A leucine set between two nearby prolines lies at the heart of the binding site on the target, a bacterial NIPSNAP family protein. The binder is a helical minibinder of 76 residues. All structures and binding outcomes here are computed predictions, and none comes from an experiment.

Target sequence: MIYEMRTYDVKPGLLAAYLKLFNDVGMPERKPYNNLVGFWFTEFGPLNQVIHIWKWDSLDQRTLLRAELMQNPKWTNNFLPLAMPMLNKMTSVILNPAQFSPLQ

Starting binder sequence: MSEEELERLSDEELLRLAASAFRELAEMLGVSAETTADIIEAMRRAREEGVDAEEWRRYIREAYLAFARLVEERRR

Computed backbone of the complex, before any changes:
């Protein structure tokens, strides 16, 4: 398994709205992939961030399934136009588990 | 609305504008009225999160302008 960690800076004042939007509009379209590891928001340190981790069998699988997601109008036409104006910055990193990690 | 006009609004007026633009866009996209109302209520509750007031105002103005632009683009 490989893991993708996405870190988004949310505009101050819009974090709760973003979380509700993701829950009600975004997650229904992500749920069939069954690959969310966790979705967190910051309370201390860098404020107004969400951090979410997704598992993939491989980079090739990720490429195929994300291409499928980007063809879904409920994701691209409904979720993304409402979500993107709430965000300042998005980063993504691919992680390999260390041998001692409980998630492999 | 011009950026100079937006800078003169109170925090509540600015948030109301951003919520209104969000509502209009969400309705155009077919998001339920219930979901839209819940998201807007979340915006109203989450006013102050540890940034100074001018930084908060700048980001809310940016969000409003983005939502308003998307509304105009979808009107034809």
């Amino acid at each position: 398994m490989i893991y993708e960690m996405r870190t988004y800076d949310v505009k101050p004042g819009l974090l709760a709205a973003y979380l509700k939007l993701f829950n009600d509009v975004g997650m229904p379209e992500r749920k069939p992939y069954n690959n969310l590891v966790g979705f967190w928001f910051t309370e201390f340190g860098p404020l107004n961030q969400v951090i979410h981790i997704w598992k993939w069998d491989s980079l090739d699988q990720r490429t195929l399934l994300r291409a499928e997601l980007m063809q879904n109008p409920k994701w691209t036409n409904n979720f993304l136009p409402l979500a993107m104006p709430m965000l300042n910055k998005m980063t993504s990193v691919i992680l390999n588990p260390a041998q001692f990690s409980p998630l492999q | 609305m011009s950026e100079e006009e937006l800078e003169r609004l109170s925090d509540e007026e600015l948030l109301r504008l951003a919520a209104s633009a969000f509502r209009e866009l969400a309705e155009m996209l077919g998001v339920s009225a219930e979901t839209t109302a819940d998201i807007i209520e979340a915006m109203r509750r989450a006013r102050e999160e540890g940034v100074d007031a001018e930084e908060w105002r700048r980001y809310i103005r940016e969000a409003y302008l983005a939502f308003a632009r998307l509304v105009e683009e979808r009107r034809r």

That leucine is target L82. In the starting model it meets F22, L25, A26 and L29 from binder helix 2 and F67 from helix 4. Binder helix 3 runs along the target from G13 to D24, while helix 4 also reaches target P81, P85 and the loop containing K11 and P12. Each round mutates the parent sequence, meaning the best design so far, and is compared with it.

## Round 1: A26L

With A26L in helix 2, the binder is predicted to bind much more weakly. The alanine rests against target L82, whereas the leucine variant cannot be placed reliably on the target. There is probably too little room here for a larger side chain, and the mutation is dropped.

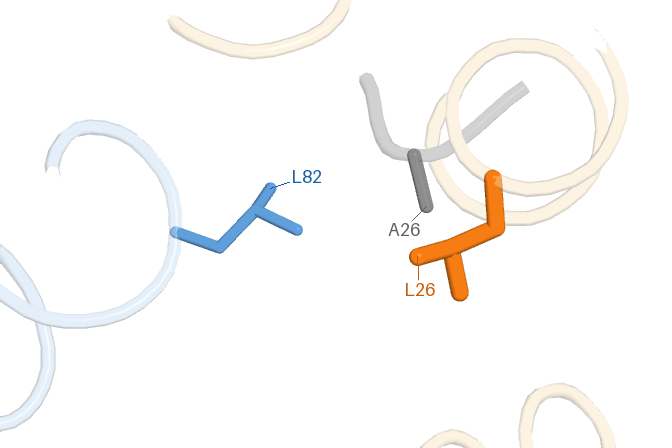
A26L beside target L82, with the old side chain in gray, the new one in orange and the target in blue. Only one of the repeated predictions is pictured each time, with dashes for its possible hydrogen bonds; the text counts only contacts that most of the models share.

## Round 2: R74L

R74L in helix 4 is predicted to impair binding and is not kept. The arginine only grazes target N77 and P81, and the leucine makes no consistent contact. A long polar side chain may suit this edge better, although such faint contacts explain little.

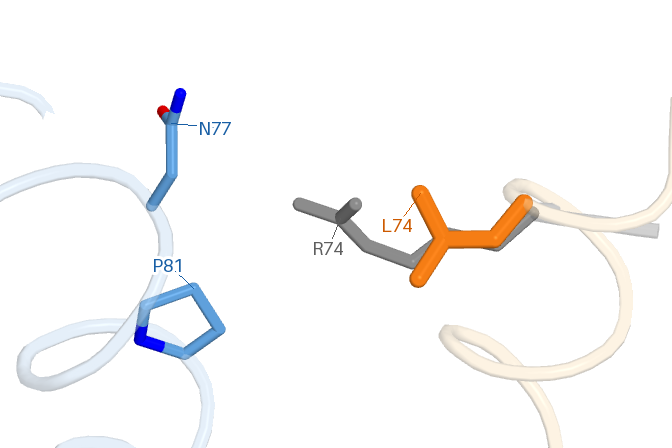
R74L with target N77 and P81.

## Round 3: I39W, A42W and M43L

When I39W, A42W and M43L enter helix 3 together, the modelled interaction gets much weaker. The original residues cover target L14, A16, A17, K20 and L21, but the variant has no dependable bound arrangement. Two tryptophans may crowd this surface, though no single mutation can be blamed. All three are discarded.

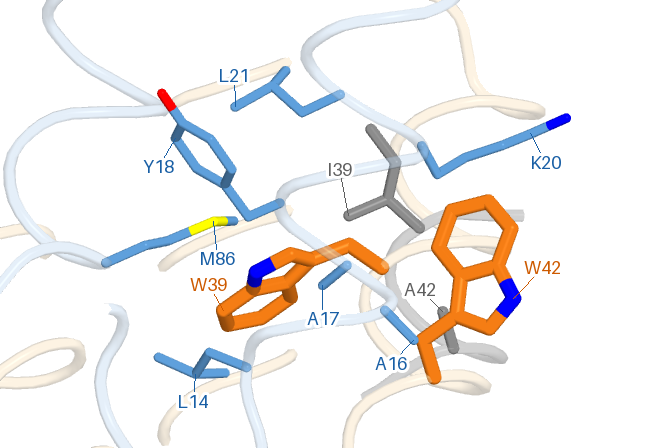
A42W and I39W, overlaid on the parent pose, with target L14, A16, A17, Y18, K20, L21 and M86.

## Round 4: M43Y

The helix 3 variant M43Y is predicted to bind more weakly. Methionine lies against target L14 and A17; tyrosine keeps L14 but trades A17 for M86. Binder V31 and T35 gain contacts, while F22 loses target M86 and A26 loses target L82. The rigid ring may shift how the binder sits, and the parent sequence keeps M43.

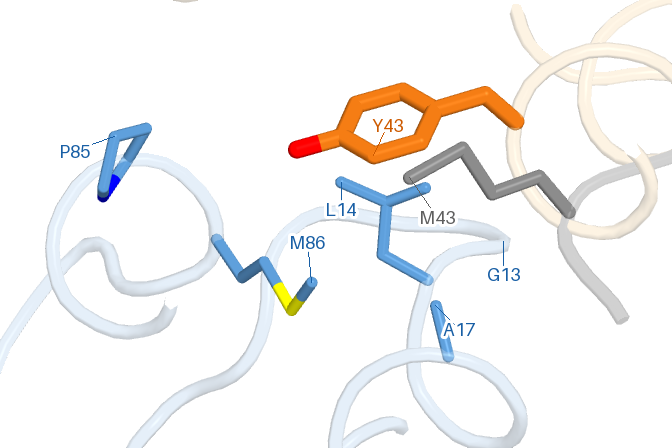
M43Y among target G13, L14, A17, P85 and M86.

## Round 5: L29F

L29F in helix 2 weakens the modelled interaction. Phenylalanine touches the same target residues as leucine, N77, N78 and L82, and adds a backbone hydrogen bond to N78. Other contacts appear too, but binder F22, A26 and I60 lose target M86, L82 and L14, respectively. The lost nonpolar packing may outweigh the gains, and the mutation is dropped.

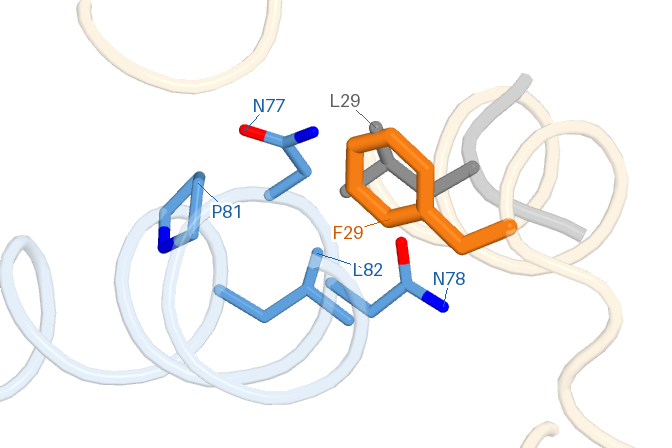
L29F with target N77, N78, P81 and L82.

## Round 6: W56L

W56L in helix 4 is predicted to impair binding. Tryptophan only brushes target P12 and G13, while leucine settles against G13, so the contacts do not explain the result. The large ring might help support the binder's own fold. W56 stays.

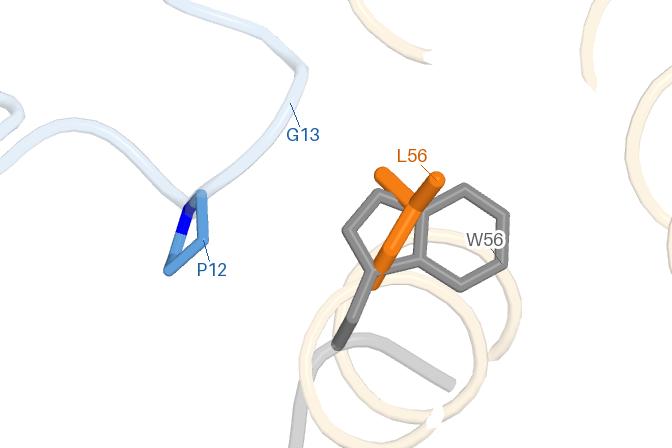
W56L next to target P12 and G13.

## Round 7: I39M, I60L and F67L

The combination of I39M, I60L and F67L is predicted to bind much more weakly and is set aside. In helix 3, M39 retains target A17, K20 and L21. In helix 4, L60 draws back from target L14, and L67 keeps target P85 but loses L82 and M86. Thinner hydrophobic coverage is a plausible cause, though the three effects cannot be separated.

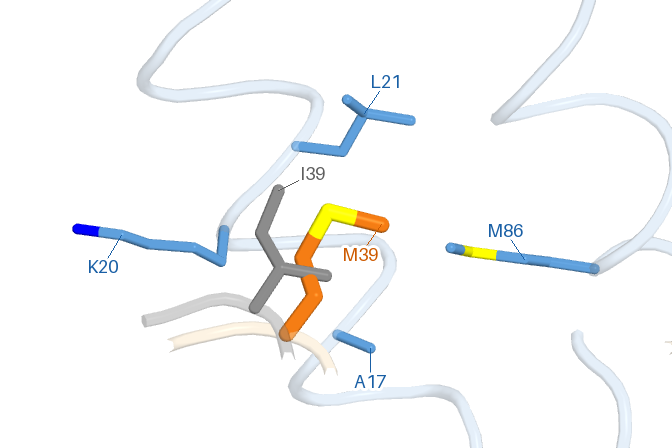
I39M with target A17, K20, L21 and M86.

## Round 8: T35L

With T35L in helix 3, the modelled interaction gets much weaker. Threonine sits against target D24, and leucine reaches both D24 and V25. The wider contact puts a purely nonpolar group beside a carboxylate, which probably prefers threonine's small size and its ability to donate a hydrogen bond. T35 is retained.

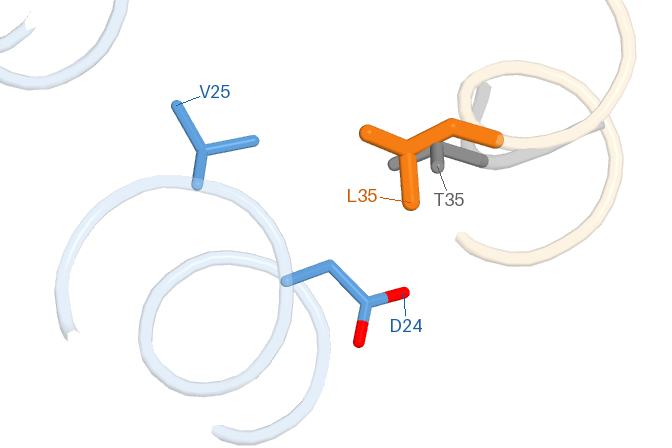
T35L beside target D24 and V25.

## Round 9: V31I, A46R and F67M

Together, V31I, A46R and F67M are predicted to impair binding severely. In the parent sequence, loop residue V31 skims target V25 and L82, A46 in helix 3 meets target G13, and F67 covers target L82, P85 and M86. The variant has no reliable placement. Arginine may be too large for the space near G13, but this round does not isolate it. None of the three is kept.

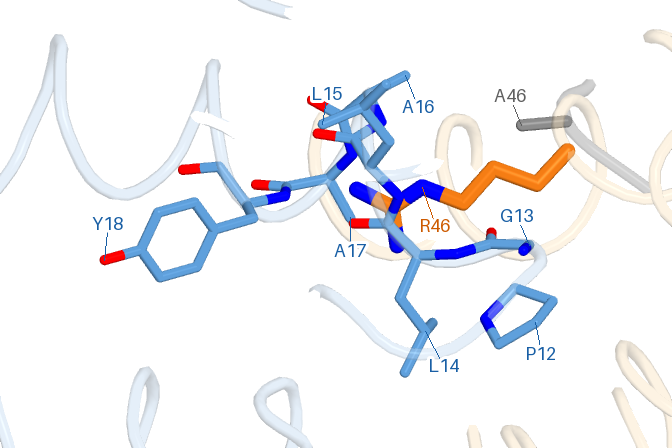
A46R, overlaid on the parent pose, with target residues P12 through Y18.

## Round 10: T35Y

The T35Y variant is predicted to bind more weakly and is dropped. Tyrosine, like threonine, lies against target D24. It costs less than the smaller leucine does, so bulk alone does not explain the trend. A hydroxyl seems useful here, preferably on a short side chain.

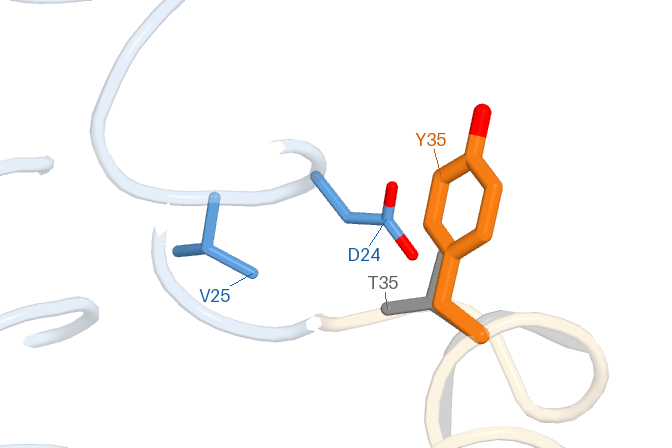
T35Y beside target D24 and V25.

## Round 11: A26K

A26K makes the modelled interaction much weaker. Alanine's contact with target L82 gives way to a complex too uncertain to interpret. Charged lysine and nonpolar leucine fare alike, which points to size as the shared problem. The starting design remains the parent sequence.

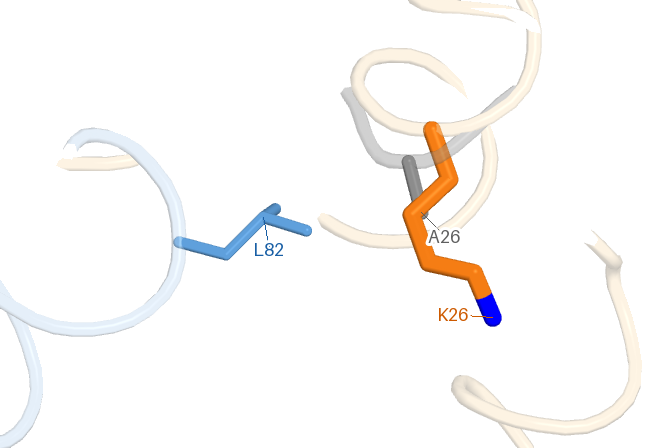
A26K, overlaid on the parent pose, with target L82.

## Round 12: Y59Q

With Y59Q in helix 4, the binder is predicted to bind more tightly. Tyrosine leans on target K11, P12 and N88. Glutamine keeps K11 and P12 and forms a hydrogen bond to N88, while binder W56 gains one to the backbone of target P12. A slimmer, flexible polar side chain appears to fit this loop better than a ring. Y59Q joins the parent sequence.

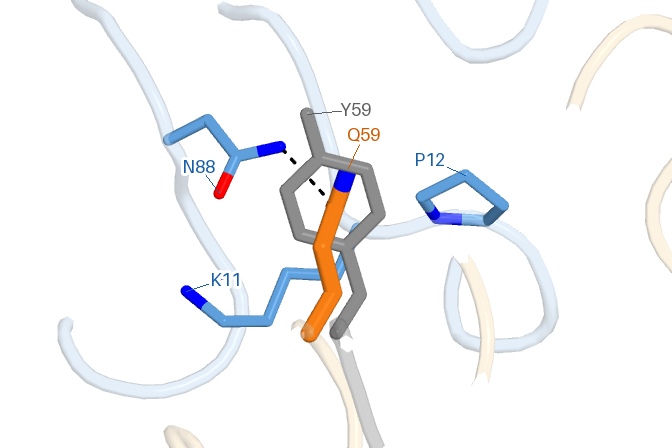
Y59Q with target K11, P12 and N88.

## Round 13: I39F

I39F in helix 3 is predicted to impair binding greatly and is discarded. Isoleucine nestles among target A17, K20 and L21, whereas the phenylalanine variant finds no convincing position on the target. The space between these helical turns probably cannot hold an aromatic ring, consistent with the earlier combination containing I39W.

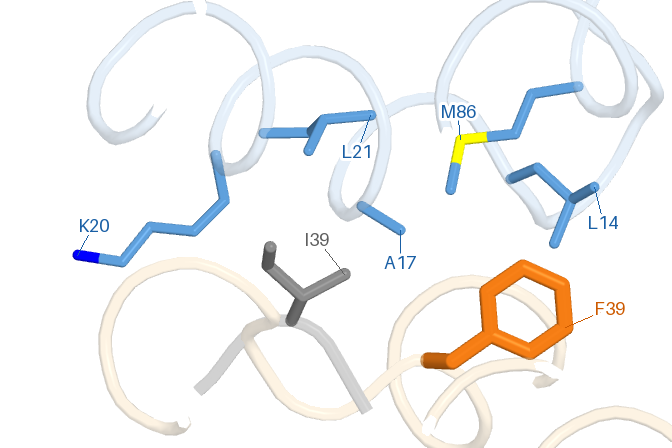
I39F, overlaid on the parent pose, with target L14, A17, K20, L21 and M86.

## Round 14: F67Y

With F67Y in helix 4, the modelled interaction gets stronger. The ring stays on target L82 and P85, and the new hydroxyl allows a hydrogen bond to the L82 backbone. That bond apparently outweighs the loss of the ring's contact with target M86 and of the salt bridge from binder D38 to target K20. The parent sequence now carries Y59Q and F67Y.

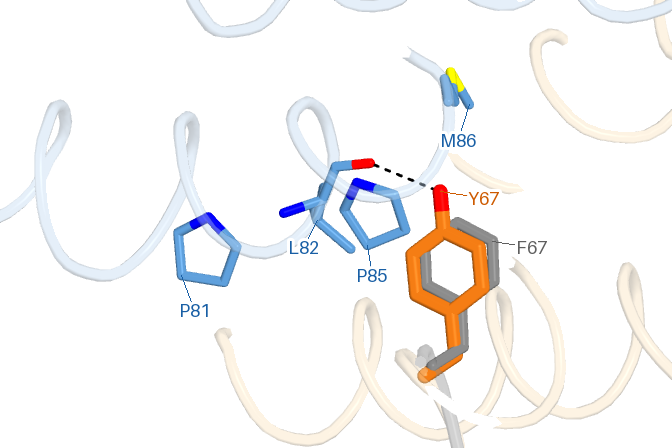
F67Y among target P81, L82, P85 and M86.

## Round 15: A26Y, A42G and E48N

A variant with A26Y, A42G and E48N is predicted to bind much more weakly. Y26 reaches target L21 as well as L82, but binder F22 loses target L82 and M86. Glycine gives up most of A42's contact with target A16, A17 and K20, and position 48 has no lasting target contact in either form. Despite polar gains elsewhere, crowding at 26 and a helix-destabilizing glycine at 42 could both contribute. The set is dropped.

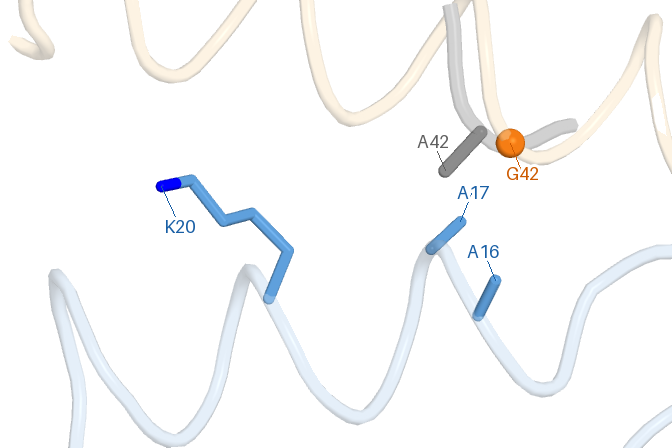
A42G with target A16, A17 and K20.

## Round 16: I39V

I39V leaves predicted binding essentially unchanged. Valine holds the same target residues as isoleucine, A17, K20 and L21. Elsewhere, polar contacts with target D24 and K20 appear as some contacts with P12, G13 and L14 disappear. Either compact, branched side chain seems to fit, and the parent sequence keeps I39.

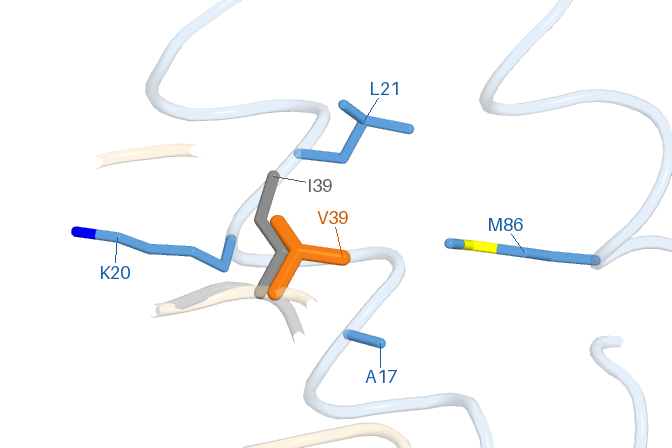
I39V with target A17, K20, L21 and M86.

## Round 17: L29R, A42L and Q59S

L29R, A42L and Q59S together are predicted to improve binding. Where L29 touches target N78 and L82, R29 lies along N77 and P81, with a hydrogen bond to N77 and a backbone hydrogen bond to N78. L42 offers more nonpolar surface to the same target A16, A17 and K20. S59 exchanges the hydrogen bond to target N88 for one to the P12 backbone, and touches L14 as well as K11. Binder V31 also closes onto target V25 and L82, and T35 hydrogen-bonds to target D24. The gain cannot be assigned to any one mutation, and all three are kept.

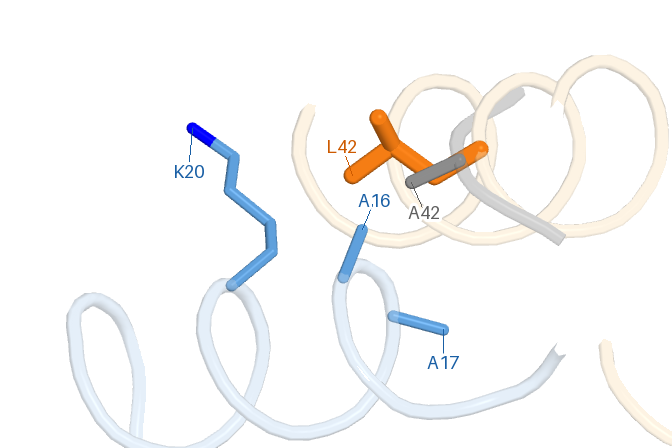
A42L with target A16, A17 and K20.

## The final design and the target's preferences

The best design carries L29R, A42L, Y59S and F67Y relative to the start, and is predicted to bind much more tightly than the starting design, with a confidently modelled interface.

Final binder sequence: MSEEELERLSDEELLRLAASAFRELAEMRGVSAETTADIIELMRRAREEGVDAEEWRRSIREAYLAYARLVEERRR

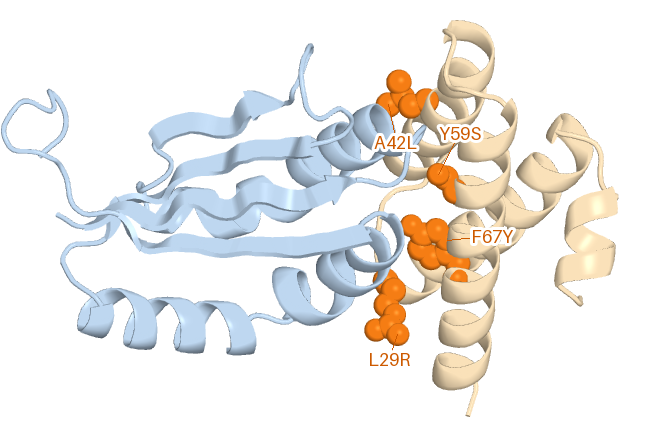
The final complex, with the target in pale blue, the binder in pale orange and the side chains that differ from the start as orange spheres.

The predictions favor a closely fitted hydrophobic core around target L82, built from binder F22, L25, V31 and a small alanine at 26. Tyrosine at 67 completes it, covering target L82 and P85 while hydrogen-bonding to the backbone. Along the target stretch from L14 to L21, they favor isoleucine or valine at binder position 39 and methionine at 43, with room for leucine at 42.

Around that core, the predictions favor hydrogen-bonding side chains: threonine at 35 facing target D24, and glutamine or serine at 59 near target K11 and P12. Arginine at 29 suits target N77, although it, L42 and S59 are supported only as a group. The changes to avoid, by the same predictions, are larger residues at 26, aromatic rings at 29, 39 or 43, bulky replacements for T35, and leucine in place of W56 or R74.